Designing a minibinder against a cyanobacterial DUF2808 protein

The surface covered by the binder was a group of strands and neighbouring loops on a DUF2808 domain-containing protein from Cyanobacteriota. The binder was a helical protein of 63 residues.

Target sequence: MKKLIYTVTFTLFLASSVTTAWAKNPNDAKFSHLGNSAAVPNIARIPDATHKFDVHVQGKALSELAIDLPEGISINKGIEVQNKLGQKIPTTVSINNKKATVAFSEPIVPGTTISIRMKVVNTPDYKETWHYPVSVKKVGMKEAIPLGLARIQTYGG

Starting binder: QSEEEKEDKLMYKFQAKWFEKNKSNLSEKDKKKFISLFDKLKKSKDKKGSFKELLRFIHLTFQ

Predicted starting complex, target first:
């Protein structure tokens, strides 16, 4: 019983890792890029979900991150940023109906993975793939540059 | 209608919006290069690969 449960759990983690590995390419060590994403919970009718995605910071340190909010998304308790240990990273957050901007109190250095956590997100009650355009600013630059679309799946119920 | 088609449309819109916002900060050579890569992205069967190539160009230009 314990060995069988352990084997199944380990297989599920490997499948998740394989799914995220498709996003890696030869340039991952050179430039910041998006990582894993999820809704927790991922059933749309359940209120107060967290929509989260990882950023792997590479190349230059980051001073800011911006998220374009798709239609039907509302974020009701702000955005929290965590390191891999689950510790909060200090930020200043500004959110309107179309865009969220996260300014880091200290630049995020290369080699760091952060989790961007949109808190208390409400969605319509149906299956949807939510795409969040994500941009960042490198320290010392005024221009934001795109990272891509954070892809977050919800299910109806 | 497919999720892949929806994602592609959003990627085009995101990149086009970025270019409109930032084109005044690009040289004529860099504008032409962006347009070339954006046209390649639209025609390509490998959308993810072509998008990564466009992202690489942007990141190198604003390093």
């Amino acid at each position: 019983m314990k060995k069988l449960i352990y084997t199944v759990t380990f297989t599920l983690f490997l499948a998740s890792s394989v799914t995220t590995a498709w996003a890696k390419n030869p340039n991952d060590a050179k430039f910041s890029h998006l990582g894993n994403s999820a809704a927790v919970p991922n059933i749309a009718r359940i209120p107060d979900a967290t929509h989260k995605f990882d950023v792997h910071v590479q190349g230059k340190a980051l001073s800011e991150l911006a998220i374009d909010l798709p239609e039907g998304i509302s974020i009701n308790k702000g955005i929290e940023v965590q390191n891999k240990l689950g510790q909060k990273i200090p930020t200043t957050v500004s959110i309107n109906n179309k865009k969220a901007t996260v300014a880091f109190s200290e630049p995020i250095v290369p080699g760091t993975t952060i989790s961007i956590r949109m808190k208390v997100v409400n969605t319509p009650d149906y299956k949807e793939t939510w795409h969040y355009p994500v941009s960042v600013k490198k320290v010392g630059m005024k221009e934001a540059i795109p990272l891509g679309l954070a892809r977050i799946q919800t299910y109806g119920g | 209608q497919s999720e892949e088609e929806k994602e592609d449309k959003l990627m085009y819109k995101f990149q086009a919006k970025w270019f409109e916002k930032n084109k005044s900060n690009l040289s004529e050579k860099d504008k032409k290069k962006f347009i070339s890569l954006f046209d390649k992205l639209k025609k390509s069967k490998d959308k993810k690969g072509s998008f990564k190539e466009l992202l690489r160009f942007i990141h190198l230009t604003f390093q």

Every statement about binding here comes from a prediction, and the structures too were computed rather than measured.

Binder helix 1 ran along target His131, Pro133 and Leu149, while helix 3 lay against target Phe31 and the stretch from Lys138 to Pro146. All edits were made in the binder. Each variant was built on the best design so far, called the baseline, and compared with it.

The Lys17→Phe/Arg56→Ser/Phe62→Tyr/Gln63→Phe variant was predicted to lose much of the baseline's binding strength. Phe62 had rested on target Met141, Glu143 and Ile145, with its backbone hydrogen-bonded to target Lys138. Tyr62 made no lasting contact, and the new Phe63 lay against Lys138, Met141 and Ile145 instead. A neighbouring ring apparently could not stand in for the original.

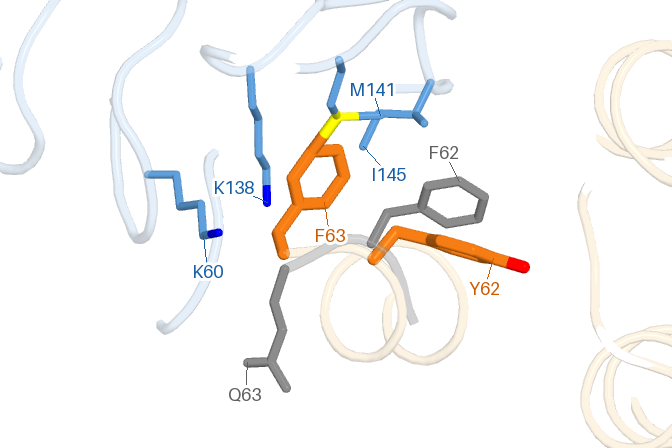
Phe62→Tyr/Gln63→Phe near target Lys138, Met141 and Ile145, with the old binder laid onto the new pose, old side chains in gray, new ones in orange and target residues in blue. Here and below, any dashes link polar atoms that lie close in one sampled model; some don't hold up in repeat predictions, and the text doesn't count them.

For Lys17→Glu/Leu55→Arg/Leu60→Phe/Phe62→Tyr, the prediction was unfavorable. This time Tyr62 kept the backbone hydrogen bond and most of its packing, so tyrosine could occupy the site. However, Phe60 only grazed target Phe31, which leucine had packed against, and Arg55 left target Pro146 for Leu147. Poorer nonpolar contact along helix 3 may have been the cost.

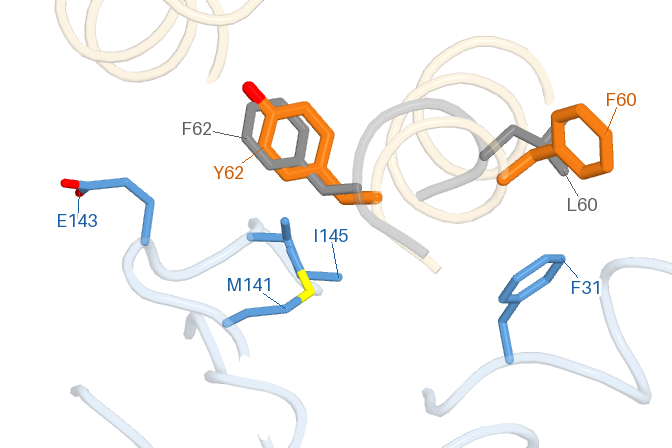
Phe62→Tyr/Leu60→Phe beside target Phe31, Met141, Glu143 and Ile145.

Glu3→Asp/Leu10→Tyr/Phe51→Ile/Gln63→Leu was predicted to leave a poorer binder than the baseline. Tyr10 reached beyond target His131 to Pro133 and Leu149, but the shorter Asp3 lost the hydrogen bond to target Thr129. Binder residues 14, 60 and 62 also gave up contacts, so a broader footprint at one position did not mean a better interface overall.

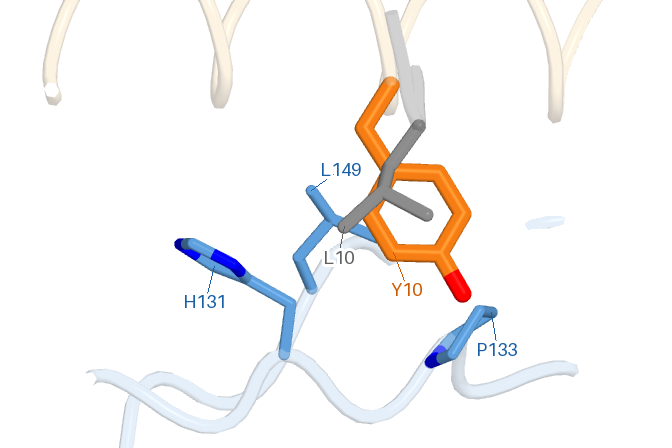
Leu10→Tyr with target His131, Pro133 and Leu149.

For Glu7→Ile/Leu10→Ala/Lys52→Asp/Arg56→Glu, the computed verdict was worse. Ile7 and Ala10 both still touched target His131, Ile7 added target Arg151, and Glu56 stayed on target Phe31. Binder Met11 lost target Leu149 as Phe14 moved onto it from target Val134. These modest exchanges did not clearly explain the decline.

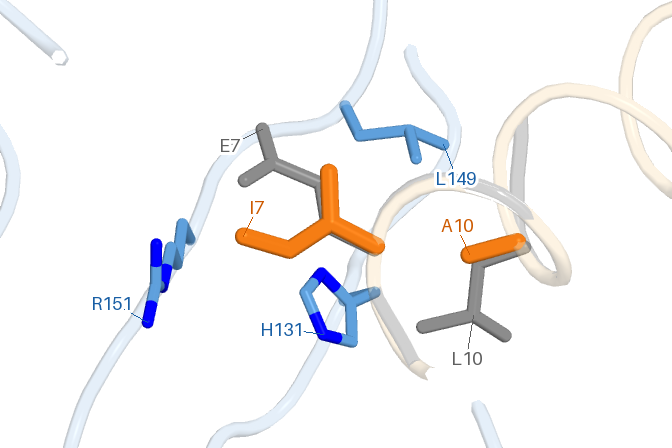
Glu7→Ile/Leu10→Ala near target His131, Leu149 and Arg151, with the old binder laid onto the new pose.

Adding Lys52→Glu/Leu55→Met/Arg56→His/Phe62→Asn was expected to make binding much weaker. The small, polar Asn62 hydrogen-bonded to the backbone of target Glu143 but lost target Met141. His56 left target Phe31, and Glu52 sat near the like charge of target Asp28. The binder shifted, and its His59 lost both hydrogen bonds to the target, suggesting that helix 3 had been unseated.

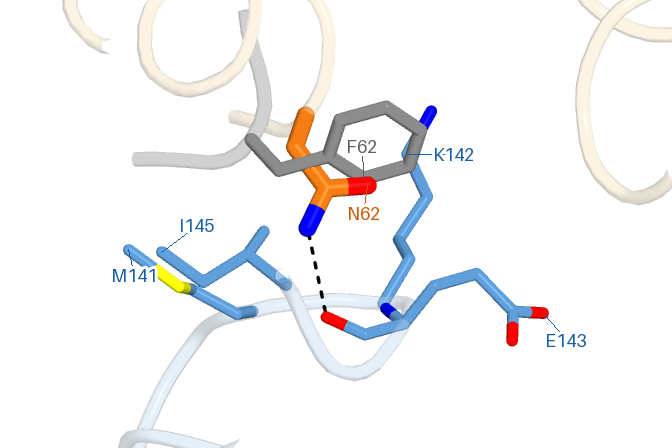
Phe62→Asn with target Met141, Glu143 and Ile145.

The complex bearing Phe14→Gly/Gln63→Asp was modelled as far looser than the baseline, and no reliable pose emerged. Phe14 had covered target Pro133, Val134, Pro146 and Gly148, whereas Gln63 had been peripheral. Glycine removes the whole ring and tends to destabilize a helix, making it the likelier cause, although it was not tested alone.

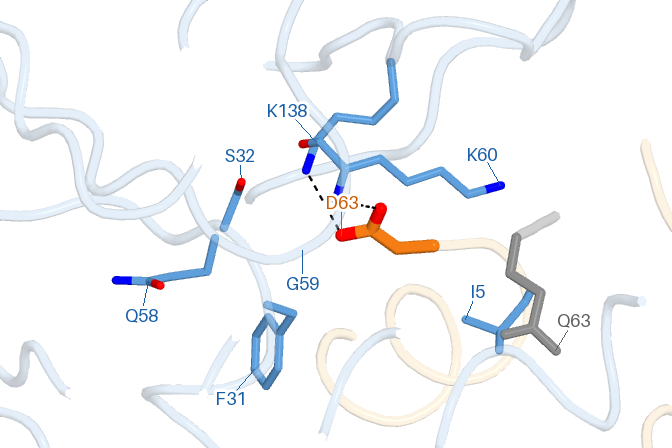
Gln63→Asp with target Phe31, Lys60 and Lys138.

The interaction made by Glu3→Gln/Leu10→Ile/Asn22→Ser/Arg56→Ser was predicted to lose a great deal of strength. The binder adopted a different pose, in which none of the four new residues held a stable contact. The old links from position 3 to target Thr129, 10 to His131 and 56 to Phe31 all vanished, and no single edit could be blamed.

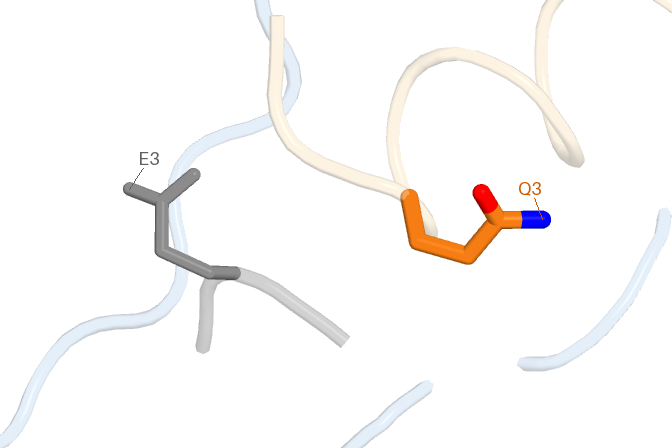
Glu3→Gln, with the old binder laid onto the new pose.

Glu7→Gly/Leu55→Ile was computed to be unfavorable. Gly7 merely brushed target His131, on which glutamate had rested, while Ile55 kept target Pro146. Binder Leu10 and Gln15 gained packing, but Leu60 and Phe62 lost some. Both new residues suit a helix less well than the old ones, which may have contributed.

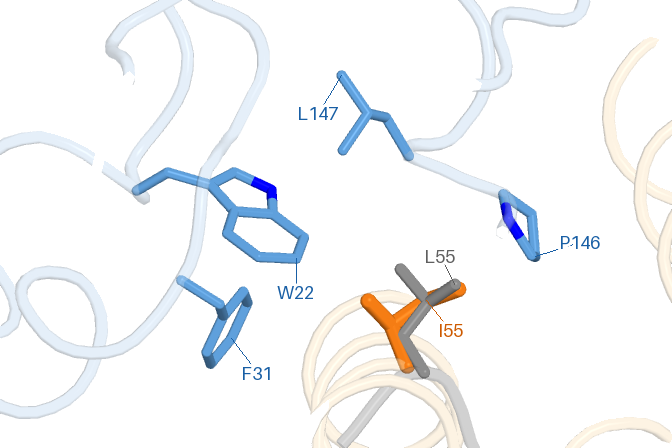
Leu55→Ile with target Phe31, Pro146 and Leu147.

Against the baseline, still the starting design, Lys6→Arg/Lys52→Asp/Leu60→Glu/Thr61→Val was predicted to give a better binder. Lys6 had hardly reached target Glu128, but arginine, with its broad charged tip, formed a salt bridge to it. Glu60 kept the packing on target Phe31, and neither Asp52 nor Val61 held a contact. Binder Trp18 and Leu55 gained target Ile145 and Leu147, respectively. The salt bridge was a plausible contributor, and all four edits entered the baseline.

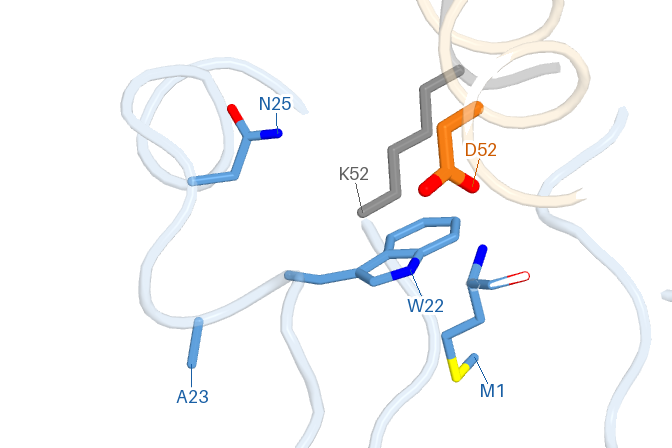
Lys52→Asp near target Trp22, Ala23 and Asn25.

For Glu7→Tyr/Leu10→Asp, the computed verdict was better. Both old residues had packed on target His131. Now Asp10 hydrogen-bonded to that histidine, and Tyr7 lay on target Leu149 and Arg151. Binder Arg6 also gained His131 and a hydrogen bond to the backbone of target Thr129. The pair seemed to match a mixed surface, offering a polar partner to the histidine and a flat ring to the leucine and arginine. Both edits were carried forward.

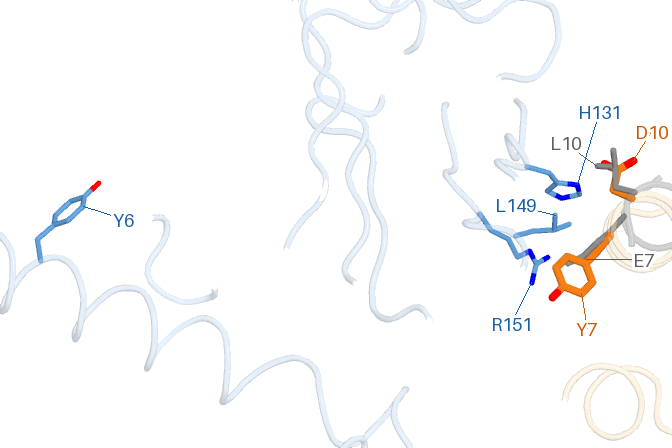
Glu7→Tyr/Leu10→Asp with target His131, Leu149 and Arg151.

Adding Glu3→Asp/Asn25→Leu/Leu26→Phe/Asp30→Asn was expected to leave binding about the same. Asp3 lost the hydrogen bond to target His131 and the salt bridge to target Arg151 that Glu3 made in this baseline. Leu25 gained packing on target Glu143, while positions 26 and 30 stayed off the interface. Gain and loss may have cancelled, and the baseline was retained.

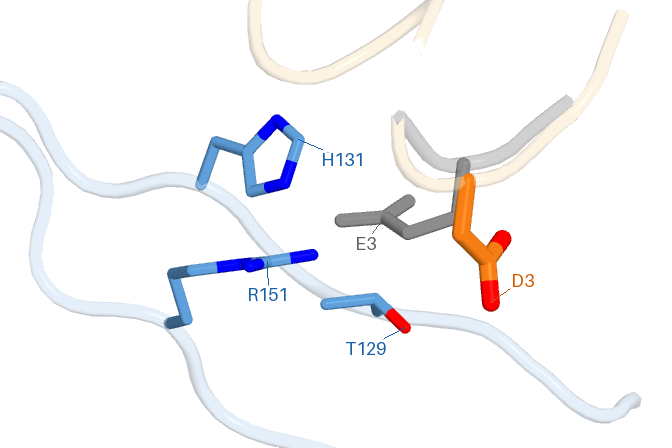
Glu3→Asp with target Thr129, His131 and Arg151.

The complex bearing Arg6→Gln/Tyr7→Phe/Asn25→His/Ile58→Met was modelled as looser than the baseline. Neutral Gln6 lost the salt bridge to target Glu128 and the hydrogen bond to target Thr129. Phe7 and Met58 kept their predecessors' partners, but the pose shifted, bringing helix 1 against target Trp22 and drawing binder Leu55 off target Pro146 and Leu147. The result was consistent with a useful role for Arg6.

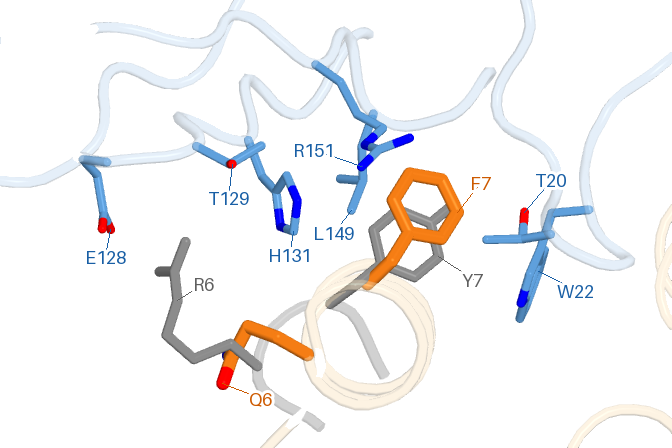
Tyr7→Phe/Arg6→Gln with target Trp22, Glu128, Thr129, His131, Leu149 and Arg151.

The Gln1→Met/Gln15→Leu/Asn25→Leu/Gly49→Ala variant was predicted to gain strength over the baseline. Leu25 again packed on target Glu143, which asparagine had only skimmed, while Leu15 remained marginal and Met1 and Ala49 made no lasting contact. Binder Phe51 settled on target Gly148 and Leu149 as Met11 left them. Ala49 may have steadied helix 3, but since Leu25 had also appeared in a neutral variant, the credit could not be assigned. All four edits joined the baseline.

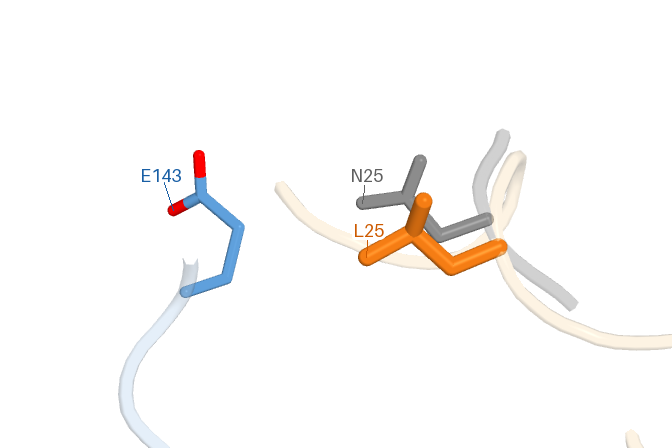
Asn25→Leu beside target Glu143.

For His59→Phe/Gln63→Asp, the prediction was unfavorable. His59 had packed on target Phe31, Lys138 and Ile145, hydrogen-bonded to the backbone of target Pro146, and bonded through its own backbone to Lys138. Phe59 kept nonpolar packing but made neither bond, its ring having no donor. A new salt bridge from Asp63 to target Lys60 apparently did not compensate.

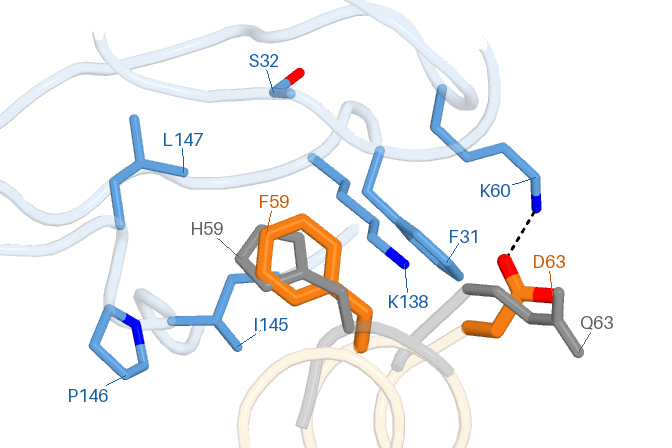
His59→Phe/Gln63→Asp with target Phe31, Lys60, Lys138, Ile145 and Pro146.

Tyr7→Trp/Phe14→Met/Ile58→Thr/Gln63→Arg was predicted to leave the binder poorer than the baseline. Trp7 kept the partners of tyrosine, and Arg63 stayed peripheral. Met14 held target Pro133 and Pro146 but traded Leu149 for Gly148. The smaller, more polar Thr58 lost target Ile145, as did binder Trp18, so thinner hydrophobic cover was a reasonable explanation.

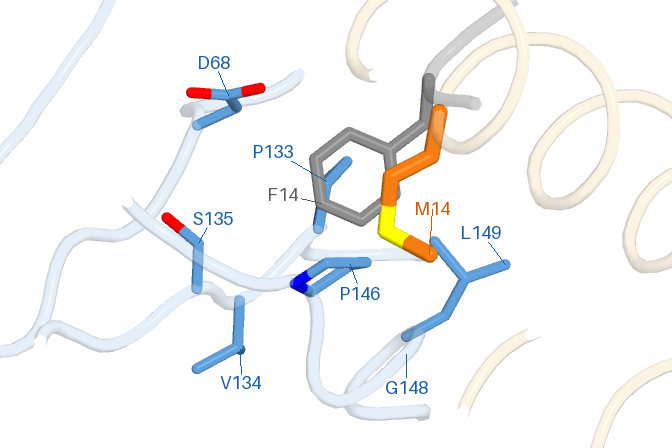
Phe14→Met with target Pro133, Pro146, Gly148 and Leu149.

For Ile58→Gln/His59→Ala, the computed verdict was worse. Both positions lost target Ile145. Ala59 preserved the main-chain bond to target Lys138, but had no side chain able to bond to the backbone of target Pro146. Binder Glu60 also lost its salt bridge to target Lys30. This patch seemed to need both nonpolar bulk and a well-placed donor.

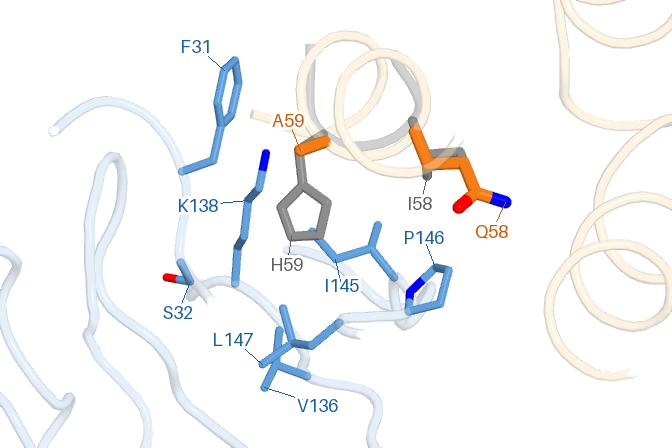
His59→Ala/Ile58→Gln with target Phe31, Lys138, Ile145 and Pro146.

Adding Phe14→Leu/Leu25→Gln/Phe51→Leu/Leu55→Tyr was expected to weaken binding. Tyr55 gained target Phe31 and a hydrogen bond to the backbone of target Ser32. However, Leu14 exchanged target Leu149 for Gly148, Leu51 lost both of those residues, and Gln25 loosened its contact with target Glu143. Removing two rings from around Leu149 may have outweighed the additions.

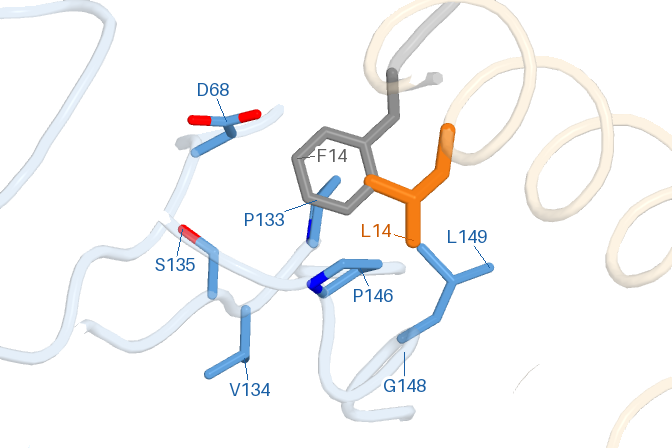
Phe14→Leu with target Pro133, Pro146, Gly148 and Leu149.

The complex bearing Glu3→Ala/Phe14→Trp/His59→Phe/Glu60→Ala was modelled as looser than the baseline. Trp14 spread onto target Val134 and Gly148, but Ala3 and Ala60 lost the salt bridges to target Arg151 and Lys30, and Phe59 kept only target Ile145. The pose shifted, and binder Phe62 lost target Lys138 and Met141. With so many polar links gone, the effect of tryptophan itself remained uncertain.

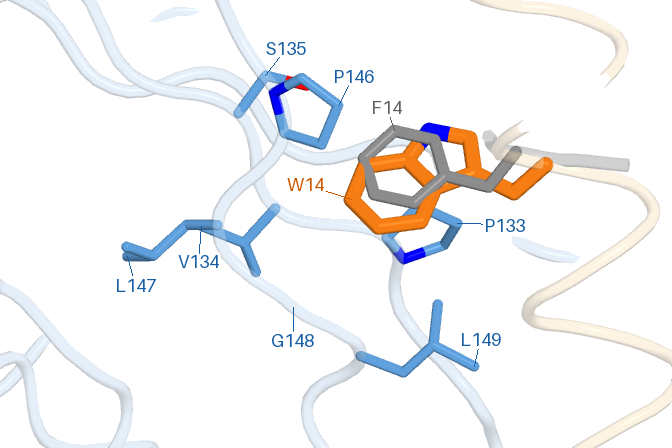
Phe14→Trp with target Pro133, Val134, Pro146, Gly148 and Leu149.

The best design overall therefore combined Lys6→Arg/Lys52→Asp/Leu60→Glu/Thr61→Val, Glu7→Tyr/Leu10→Asp and Gln1→Met/Gln15→Leu/Asn25→Leu/Gly49→Ala. It was predicted to bind far better than the starting design, through a confidently modelled interface.

Final binder: MSEEERYDKDMYKFLAKWFEKNKSLLSEKDKKKFISLFDKLKKSKDKKASFDELLRFIHEVFQ

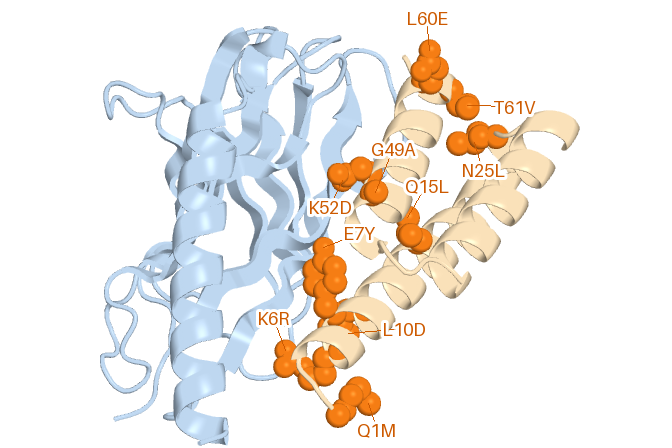
The whole final complex, with the target in pale blue, the binder in pale orange and the side chains that differ from the start as orange spheres.

The predictions favored a hydrophobic centre bordered by matched polar groups, though the edits came in sets and individual roles remained inferences. At the centre, binder Phe14, Trp18, Phe51, Leu55, Ile58 and Phe62 covered target Pro133, Met141 and the stretch from Ile145 to Leu149. Position 59 suited histidine, which could both pack and hydrogen-bond to the target backbone.

At one border, the favored residues were binder Arg6 for target Glu128, Glu3 and the ring of Tyr7 for target Arg151, and Asp10 for target His131. At the other, they were binder Glu60 for target Lys30 and Phe31, and Leu25 against target Glu143. The predictions argued against variants that put glycine into helix 1, placed smaller or more polar residues at 14, 58 or 62, replaced His59, or removed the charge at 6. Extra contacts at one position were not enough when the established ones were lost elsewhere.